# Mutating a minibinder against a DUF493 domain protein

The starting design was a 64-residue helical minibinder that had no reliably predicted position on its target, a DUF493 domain-containing protein from Flavobacteriales.

Target sequence: MTSSQNSEEFYQRFLEKLKISHSWPGMYMFKFIMPTNSSYVDELILIFKDFDINISKKYSSNRKFLSISINIRLDLPEEVIKLYKKTRHFKGLIRL

Starting design: QNFDKSDALDLIKFLLELMQDSGGISKEEKIQLAPVIFEILDRAGASSELTEFVKKVIERVFKN

Co-folded model of the target and the binder:
Amino acid sequence: MTSSQNSEEFYQRFLEKLKISHSWPGMYMFKFIMPTNSSYVDELILIFKDFDINISKKYSSNRKFLSISINIRLDLPEEVIKLYKKTRHFKGLIRL
Amino acid sequence: QNFDKSDALDLIKFLLELMQDSGGISKEEKIQLAPVIFEILDRAGASSELTEFVKKVIERVFKN
């Protein structure tokens, strides 16, 4: 597991999977899970504002947790990696 | 506890529901989600009995 925790090696493997699992240009779906009352929800969405996106939300049964799905058209798989990296500072965010 | 156990359990339930919904999450995403669930269990101070129950639920998801 030590080499799998190197974030650059993780992103390189992720990039290679994106190239074979999706068509580029094409659609990719980001899925984020966070507490419903997170102060950064609007800031998270703003990262994607310059793209053509569709957003859907799903709440846990007691509505304390929120899943945000962002379906986005991207030209290159590298753009997925760049966008994920922009979300690294959000506390408590689960990135699928 | 810093994080209410009720909140942690609700999150785990939500994550397990997402894993079971075949239309909403890929197999790769399910694989990535399993260790997150166990991290939440650990931080919440979950008993070994609860942790083992969650392990069995996750194993069942991957067998389907």
């Amino acid at each position: 597991m030590t080499s799998s925790q190197n974030s650059e090696e993780f992103y390189q493997r992720f990039l290679e999977k994106l190239k074979i699992s999706h068509s580029w240009p094409g659609m990719y779906m980001f899925k984020f899970i966070m507490p419903t009352n997170s102060s950064y929800v609007d800031e998270l969405i703003l990262i994607f504002k310059d793209f053509d996106i569709n957003i859907s939300k799903k709440y846990s049964s007691n509505r304390k947790f929120l899943s945000i799905s962002i379906n986005i058209r991207l030209d290159l798989p590298e753009e997925v990696i760049k966008l994920y990296k922009k979300t690294r500072h959000f506390k408590g965010l689960i990135r699928l | 506890q810093n994080f209410d156990k009720s909140d942690a359990l609700d999150l785990i339930k939500f994550l397990l529901e997402l894993m079971q919904d075949s239309g909403g999450i890929s197999k790769e995403e399910k694989i990535q989600l399993a260790p997150v669930i166990f991290e939440i269990l650990d931080r919440a101070g979950a008993s070994s009995e609860l942790t083992e129950f969650v392990k069995k639920v996750i194993e069942r998801v991957f067998k389907n």

All structures and binding outcomes here came from computation, with nothing measured experimentally. A script chose the mutations and applied them to the template, meaning the best design so far. They were carried forward only when a design ranked better. Mutated positions always belong to the binder, and target residues are identified as such.

## Design 1

L15F and Q32G left predicted binding essentially unchanged. The first put an aromatic ring on helix 1, and the second removed a side chain from helix 2. The binder still had no settled placement, so the starting design remained the template.

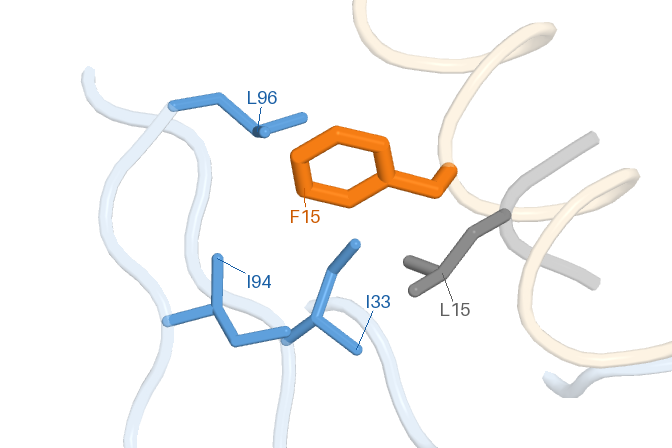
L15F beside target I33, I94 and L96, with the old side chain gray, the new one orange and target residues blue, as in all close-ups. Dashes in these pictures mark polar contacts in a single prediction; some don't hold up in repeat predictions, and the text doesn't count them.

## Design 2

D7V with L11E ranked worse. On helix 1, an acid became hydrophobic and a leucine became acidic. Neither this design nor the template docked convincingly, so contacts could not explain the decline.

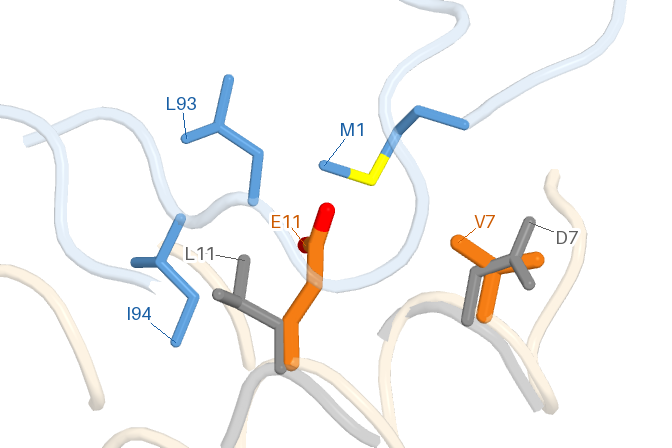
L11E and D7V near target M1, L93 and I94, with the old binder laid onto the new pose.

## Design 3

With L11E and L15K, predicted affinity decreased. Two leucines one turn apart on helix 1 became charged. That may have spoiled a hydrophobic face, although there was no dependable pose to check this against.

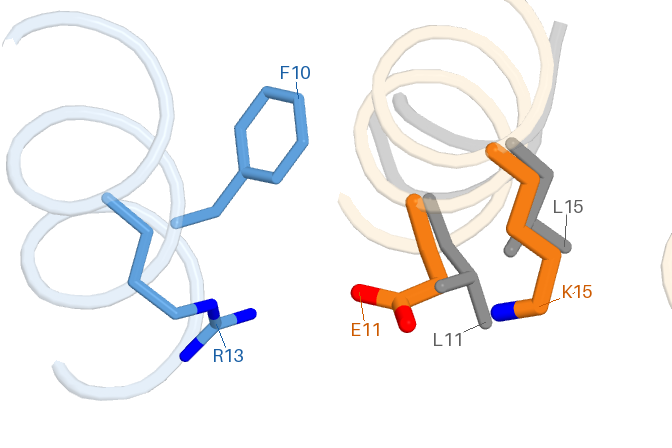
L11E and L15K near target F10 and R13, with the old binder laid onto the new pose.

## Design 4

D10E, F14E and L15Y together were predicted to bind worse. All three lay on helix 1, and the sharpest chemical change was the exchange of an aromatic ring for an acid. Placement stayed uncertain, leaving the cause unresolved.

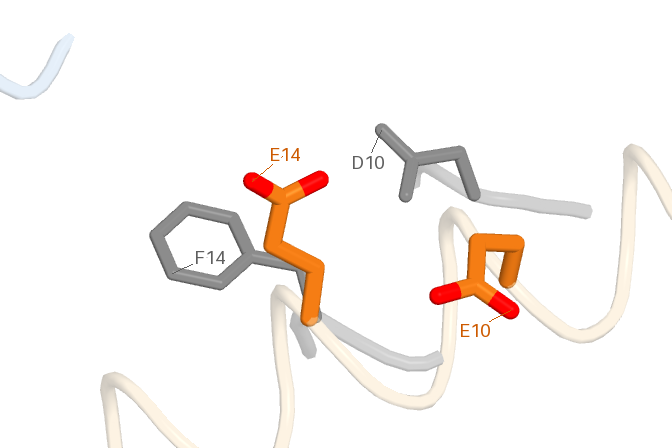
F14E and D10E, with the old binder laid onto the new pose and no target residue near enough to draw.

## Design 5

F3M, G24S and K56R made predicted binding much stronger, and this design became the template. The binder now had a defined pose. Helix 1 lay against target I33 and the stretch from K58 to S67, while helix 2 met target K31, I94 and L96.

Of the new residues, only S24, in the loop between these helices, made a steady target contact: a backbone hydrogen bond to K31. M3 near the N-terminus and R56 on helix 3 made none. Replacing glycine may have steadied the loop, but the three mutations were never separated.

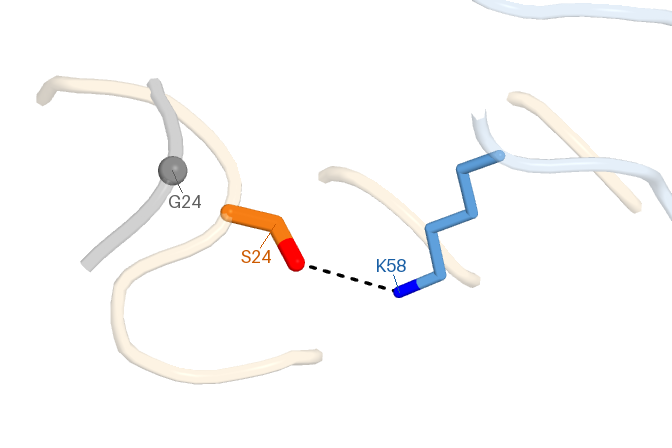
G24S shown with target K58.

## Design 6

D10L, L15I and S24A were expected to reduce affinity. D10 had hydrogen-bonded to target N62, formed a salt bridge with K64 and rested against F65. Leucine, unable to make those polar bonds, only touched N62. I15 kept target I33 but exchanged I94 for L96, and A24 lost the bond to K31. The binder also shifted, taking E29 away from target K31 and L96.

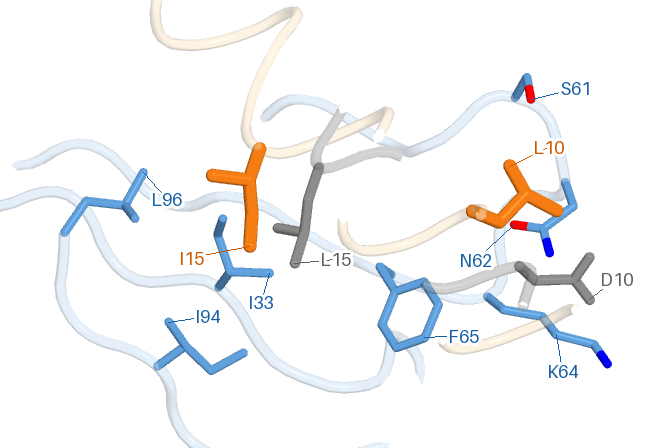
D10L and L15I among target I33, S61, N62, K64, F65, I94 and L96.

## Design 7

Predicted affinity fell sharply with D7L and K13N, and the binder lost its defined pose. On helix 1, D7 had formed a second salt bridge with target K64, whereas K13 had only grazed S61. Losing the charge pair seemed the likelier cause, though it was not tested alone.

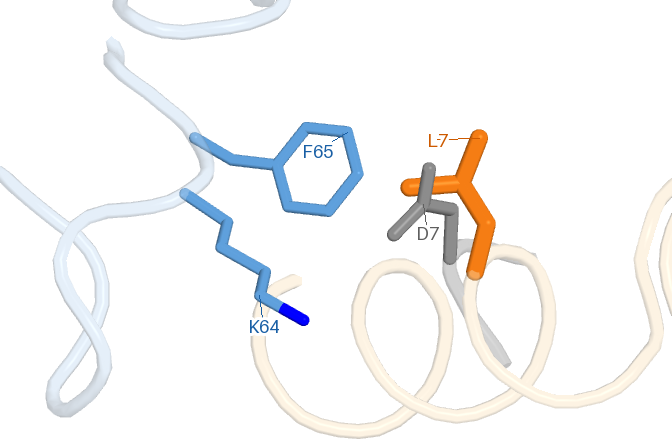
D7L beside target K64 and F65.

## Design 8

L11V plus L18I ranked far worse, with no reliable placement. L11 had leaned on target F65, and L18 on I33 and K58. Both replacements were still hydrophobic, but they branch close to the backbone, which may have compromised their fit or the stability of helix 1.

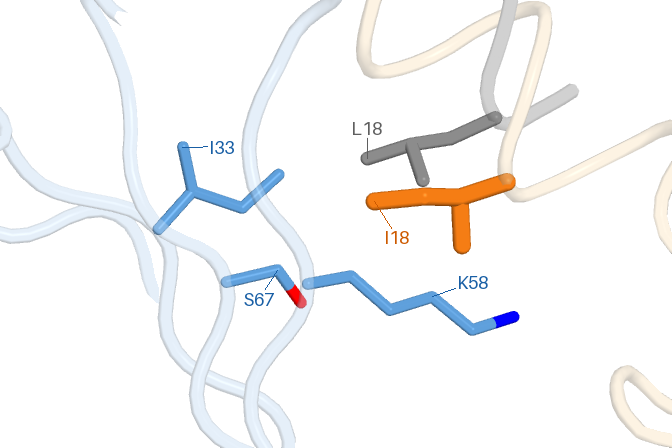
L18I beside target I33, K58 and S67.

## Design 9

D10A, D21V and E29D weakened predicted binding. A10 merely touched target N62, giving up the hydrogen bond and the salt bridge to K64. In the loop, V21 could not replace the salt bridge from D21 to target K58. On helix 2, the shorter D29 no longer reached target K31 or L96. The binder moved and D7 found a hydrogen bond to target N62, evidently too little compensation.

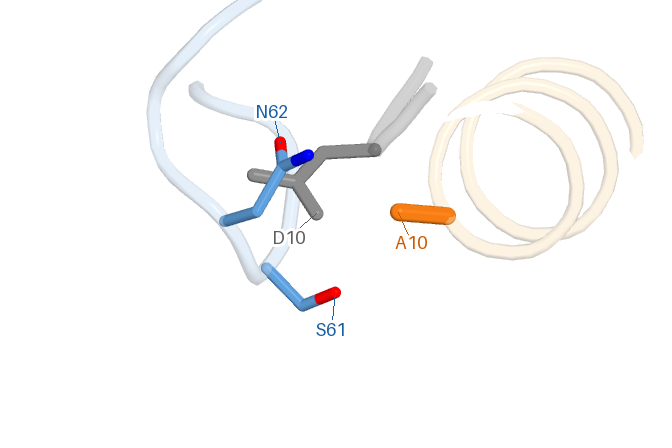
D10A near target S61 and N62, with the old binder laid onto the new pose.

## Design 10

The combination of D10G and E29P was predicted to bind far worse, and no dependable pose remained. It removed the side chains that had engaged target N62, K64 and F65 at one site and K31 and L96 at the other. Glycine and proline also tend to destabilize helices, so the binder's fold may have suffered too.

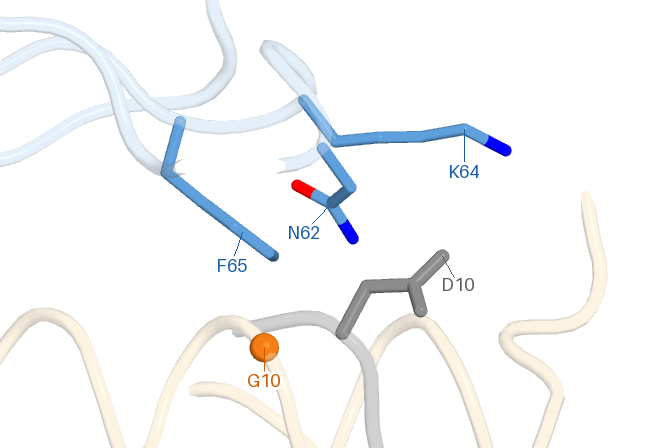
D10G beside target N62, K64 and F65.

## Design 11

D7L, L18N and L33S lowered predicted affinity. L7 lay against target K64 and F65 in place of the old salt bridge. N18 stayed on target I33, left K58 and hydrogen-bonded to K31 and S67. On helix 2, S33 only brushed target R95 and L96, where leucine had packed against L96.

In the shifted pose, D10 traded its salt bridge for hydrogen bonds around target S60 to N62. The added hydrogen bonds apparently did not repay the lost charge pairs and packing.

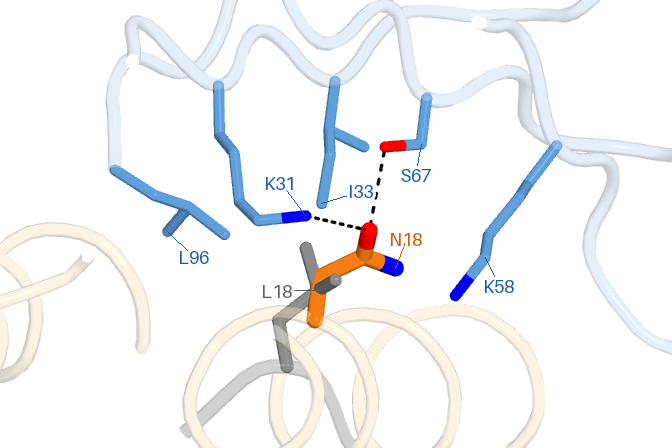
L18N among target K31, I33, K58, S67 and L96, with the old binder laid onto the new pose.

## Design 12

Predicted binding was weaker with F14I, L18E and E29D. F14 had spanned target I33, Y59, S60 and F65 to S67. The smaller isoleucine reached K58, Y59, S60 and S67 but missed the hydrophobic I33, F65 and L66. E18 gained a salt bridge to target K31 and a hydrogen bond to S67, while D29 again made no lasting contact. The binder shifted, and both D10 and D21 lost their salt bridges.

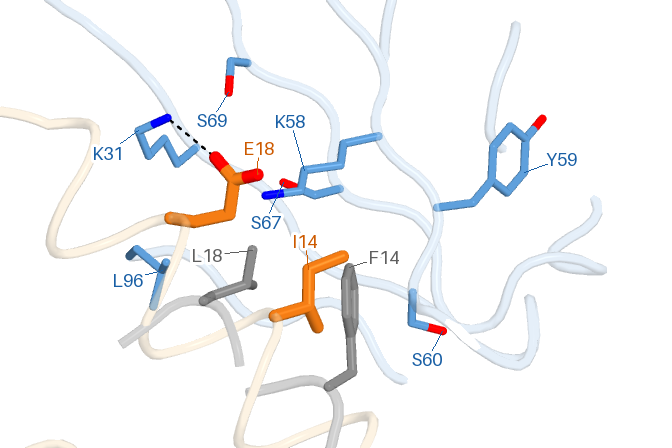
F14I and L18E among target K31, K58, Y59, S60, S67, S69 and L96.

## Design 13

D10R, L11K and V36S ranked much worse and left the binder without a credible pose. The first two put positive charges near target K64, probably replacing attraction with repulsion. The mutations also removed the hydrophobic side chains that had met target F65 from position 11 and I94 from position 36 on helix 2.

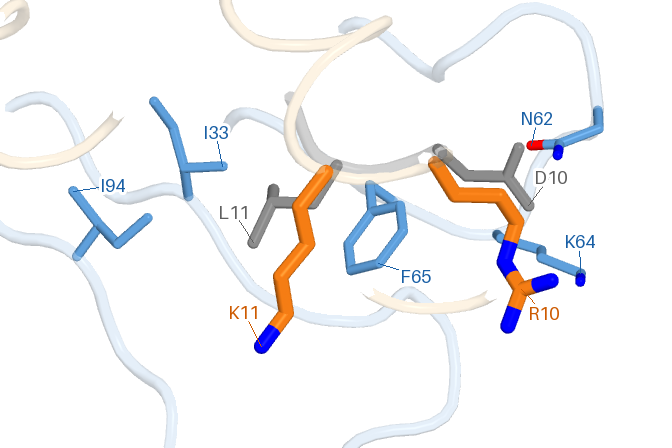
L11K and D10R near target I33, N62, K64, F65 and I94, with the variant laid onto the earlier design's pose.

## Design 14

With L11Q, I25D and E29W, predicted affinity dropped steeply and placement became uncertain. L11 had packed against target F65 and the loop residue I25 against K31, and both became polar. Tryptophan added considerable bulk where E29 had met target K31 and L96. Any of these could have disrupted the fit.

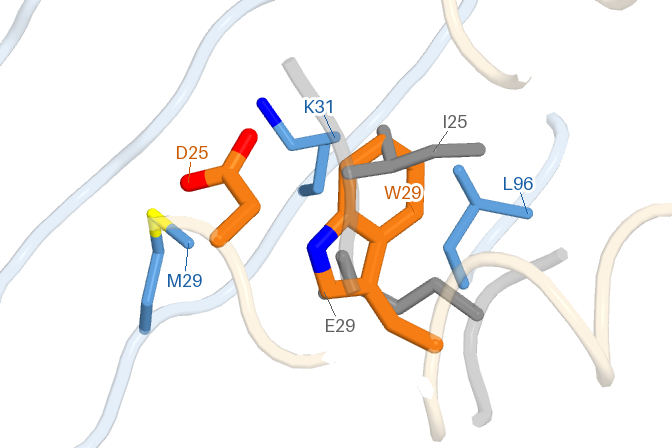
E29W and I25D beside target M29, K31 and L96.

## Design 15

D10N, L11V and E29M were expected to reduce affinity greatly, and no reliable pose emerged. Asparagine kept the shape of D10 but lacked the charge to pair with target K64. Valine shortened the side chain facing target F65, and methionine removed the acid near K31. Their separate effects could not be read from this design, and design 5 remained the template.

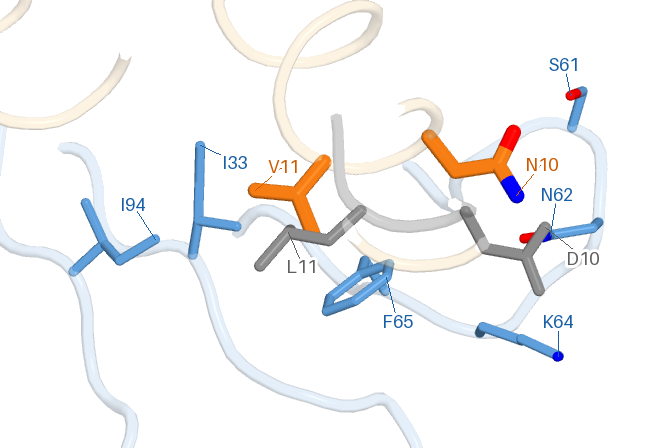
D10N and L11V among target I33, S61, N62, K64, F65 and I94.

## Design 16

I25V and E28R increased predicted affinity, making this design the new template. V25 lightly touched target K31 and L96, where isoleucine had packed against K31. On helix 2, E28 had had no steady partner, while R28 grazed target L96. Binder Q32 also settled against L96. These modest changes suggested a better seating of helix 2 at the target's C-terminus, without showing which mutation was responsible.

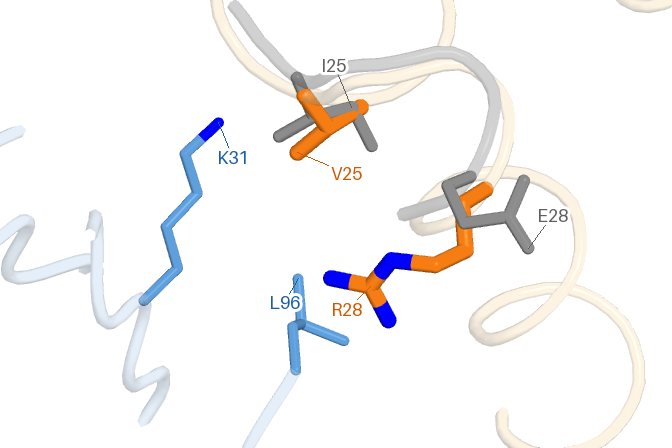
I25V and E28R beside target K31 and L96.

## Design 17

E29M with R43E ranked better, and both mutations joined the template. E29 had packed against target K31 and L96 and, in the preceding template, also formed a salt bridge with K31. Methionine gave up that bridge, kept the packing and reached the target's own M29. Elsewhere, R28 hydrogen-bonded to target Y28 and L18 touched S67. Position 43, further along helix 2, had no steady target contact before or after.

A flexible hydrophobic chain plausibly suited this patch, although R43E may have contributed indirectly. The result also suggested that the decline in design 15 owed more to D10N and L11V than to E29M.

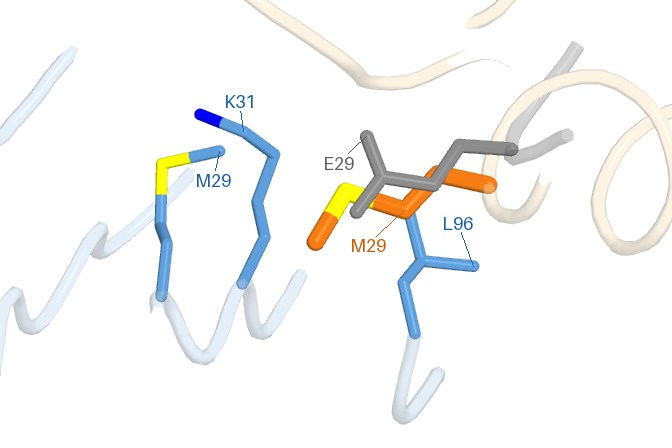
E29M beside target M29, K31 and L96.

## Design 18

F14Q and V25F made predicted binding far weaker, and the defined pose disappeared. F14 had made the broadest contact in the interface, covering target I33, K58 to S60 and F65 to S67. Polar glutamine was probably a poor substitute for that ring. Phenylalanine at 25 may also have crowded the loop where valine had rested on target K31.

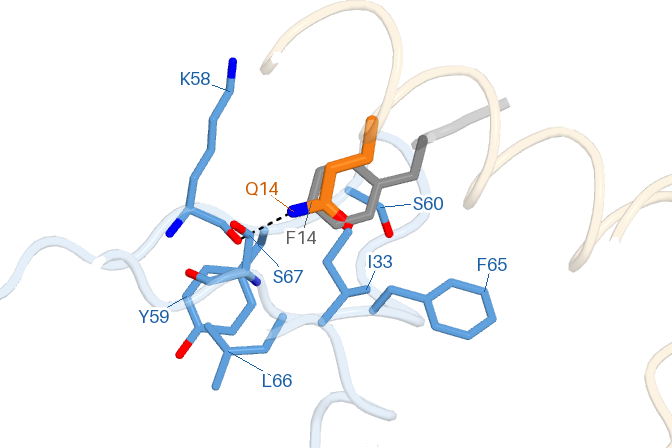
F14Q among target I33, K58, Y59, S60, F65, L66 and S67.

## Design 19

L18F with R28M was predicted to bind much worse. F18 kept leucine's contacts with target I33 and S67 and added K31 and L96. M28 lost the hydrogen bond to target Y28 and instead lay against the target's F10, R13, F14 and K17. The binder shifted, breaking the salt bridges from D10 to target K64 and from D21 to K58. The extra packing thus appeared to come at the expense of the established arrangement.

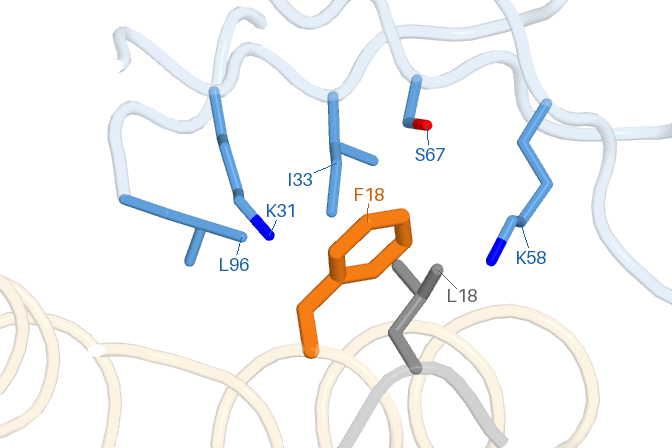
L18F among target K31, I33, K58, S67 and L96.

## The best design and what the predictions favored

Design 17 was the best overall. It carried F3M, G24S, I25V, E28R, E29M, R43E and K56R, ranked far better than the start and had a confidently predicted interface.

Final design: QNMDKSDALDLIKFLLELMQDSGSVSKRMKIQLAPVIFEILDEAGASSELTEFVKRVIERVFKN

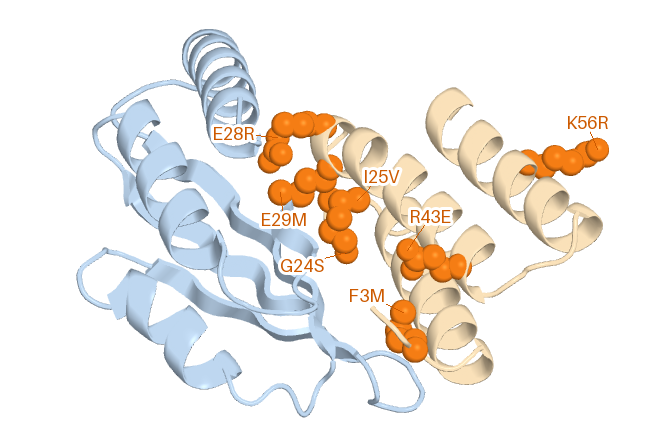
The whole final complex, with the target pale blue, the binder pale orange and side chains that differ from the start as orange spheres.

Every design changed several residues, so preferences at individual positions remained inferences. The predictions favored a hydrophobic face on helix 1, with aromatic F14 spread across the target's strands and leucines at 11, 15 and 18 meeting target F65, I33, I94 and S67. Acids flanked this face, with D7 and D10 pairing with target K64, and D21 with K58.

In the loop, the favored residues were S24, bonding through its backbone to target K31, and a compact valine at 25. On helix 2, R28 offered a hydrogen bond to target Y28, and methionine at 29 covered target M29, K31 and L96. Binder Q32 and L33 added packing on target L96, as V36 did on I94.

The predictions argued against removing the acids at 7, 10 and 21, making the hydrophobic face polar, or reshaping its leucines. Designs with aspartate, proline or tryptophan at 29 also ranked worse. New contacts were best avoided when they came with a shift that broke the salt bridges to target K58 and K64.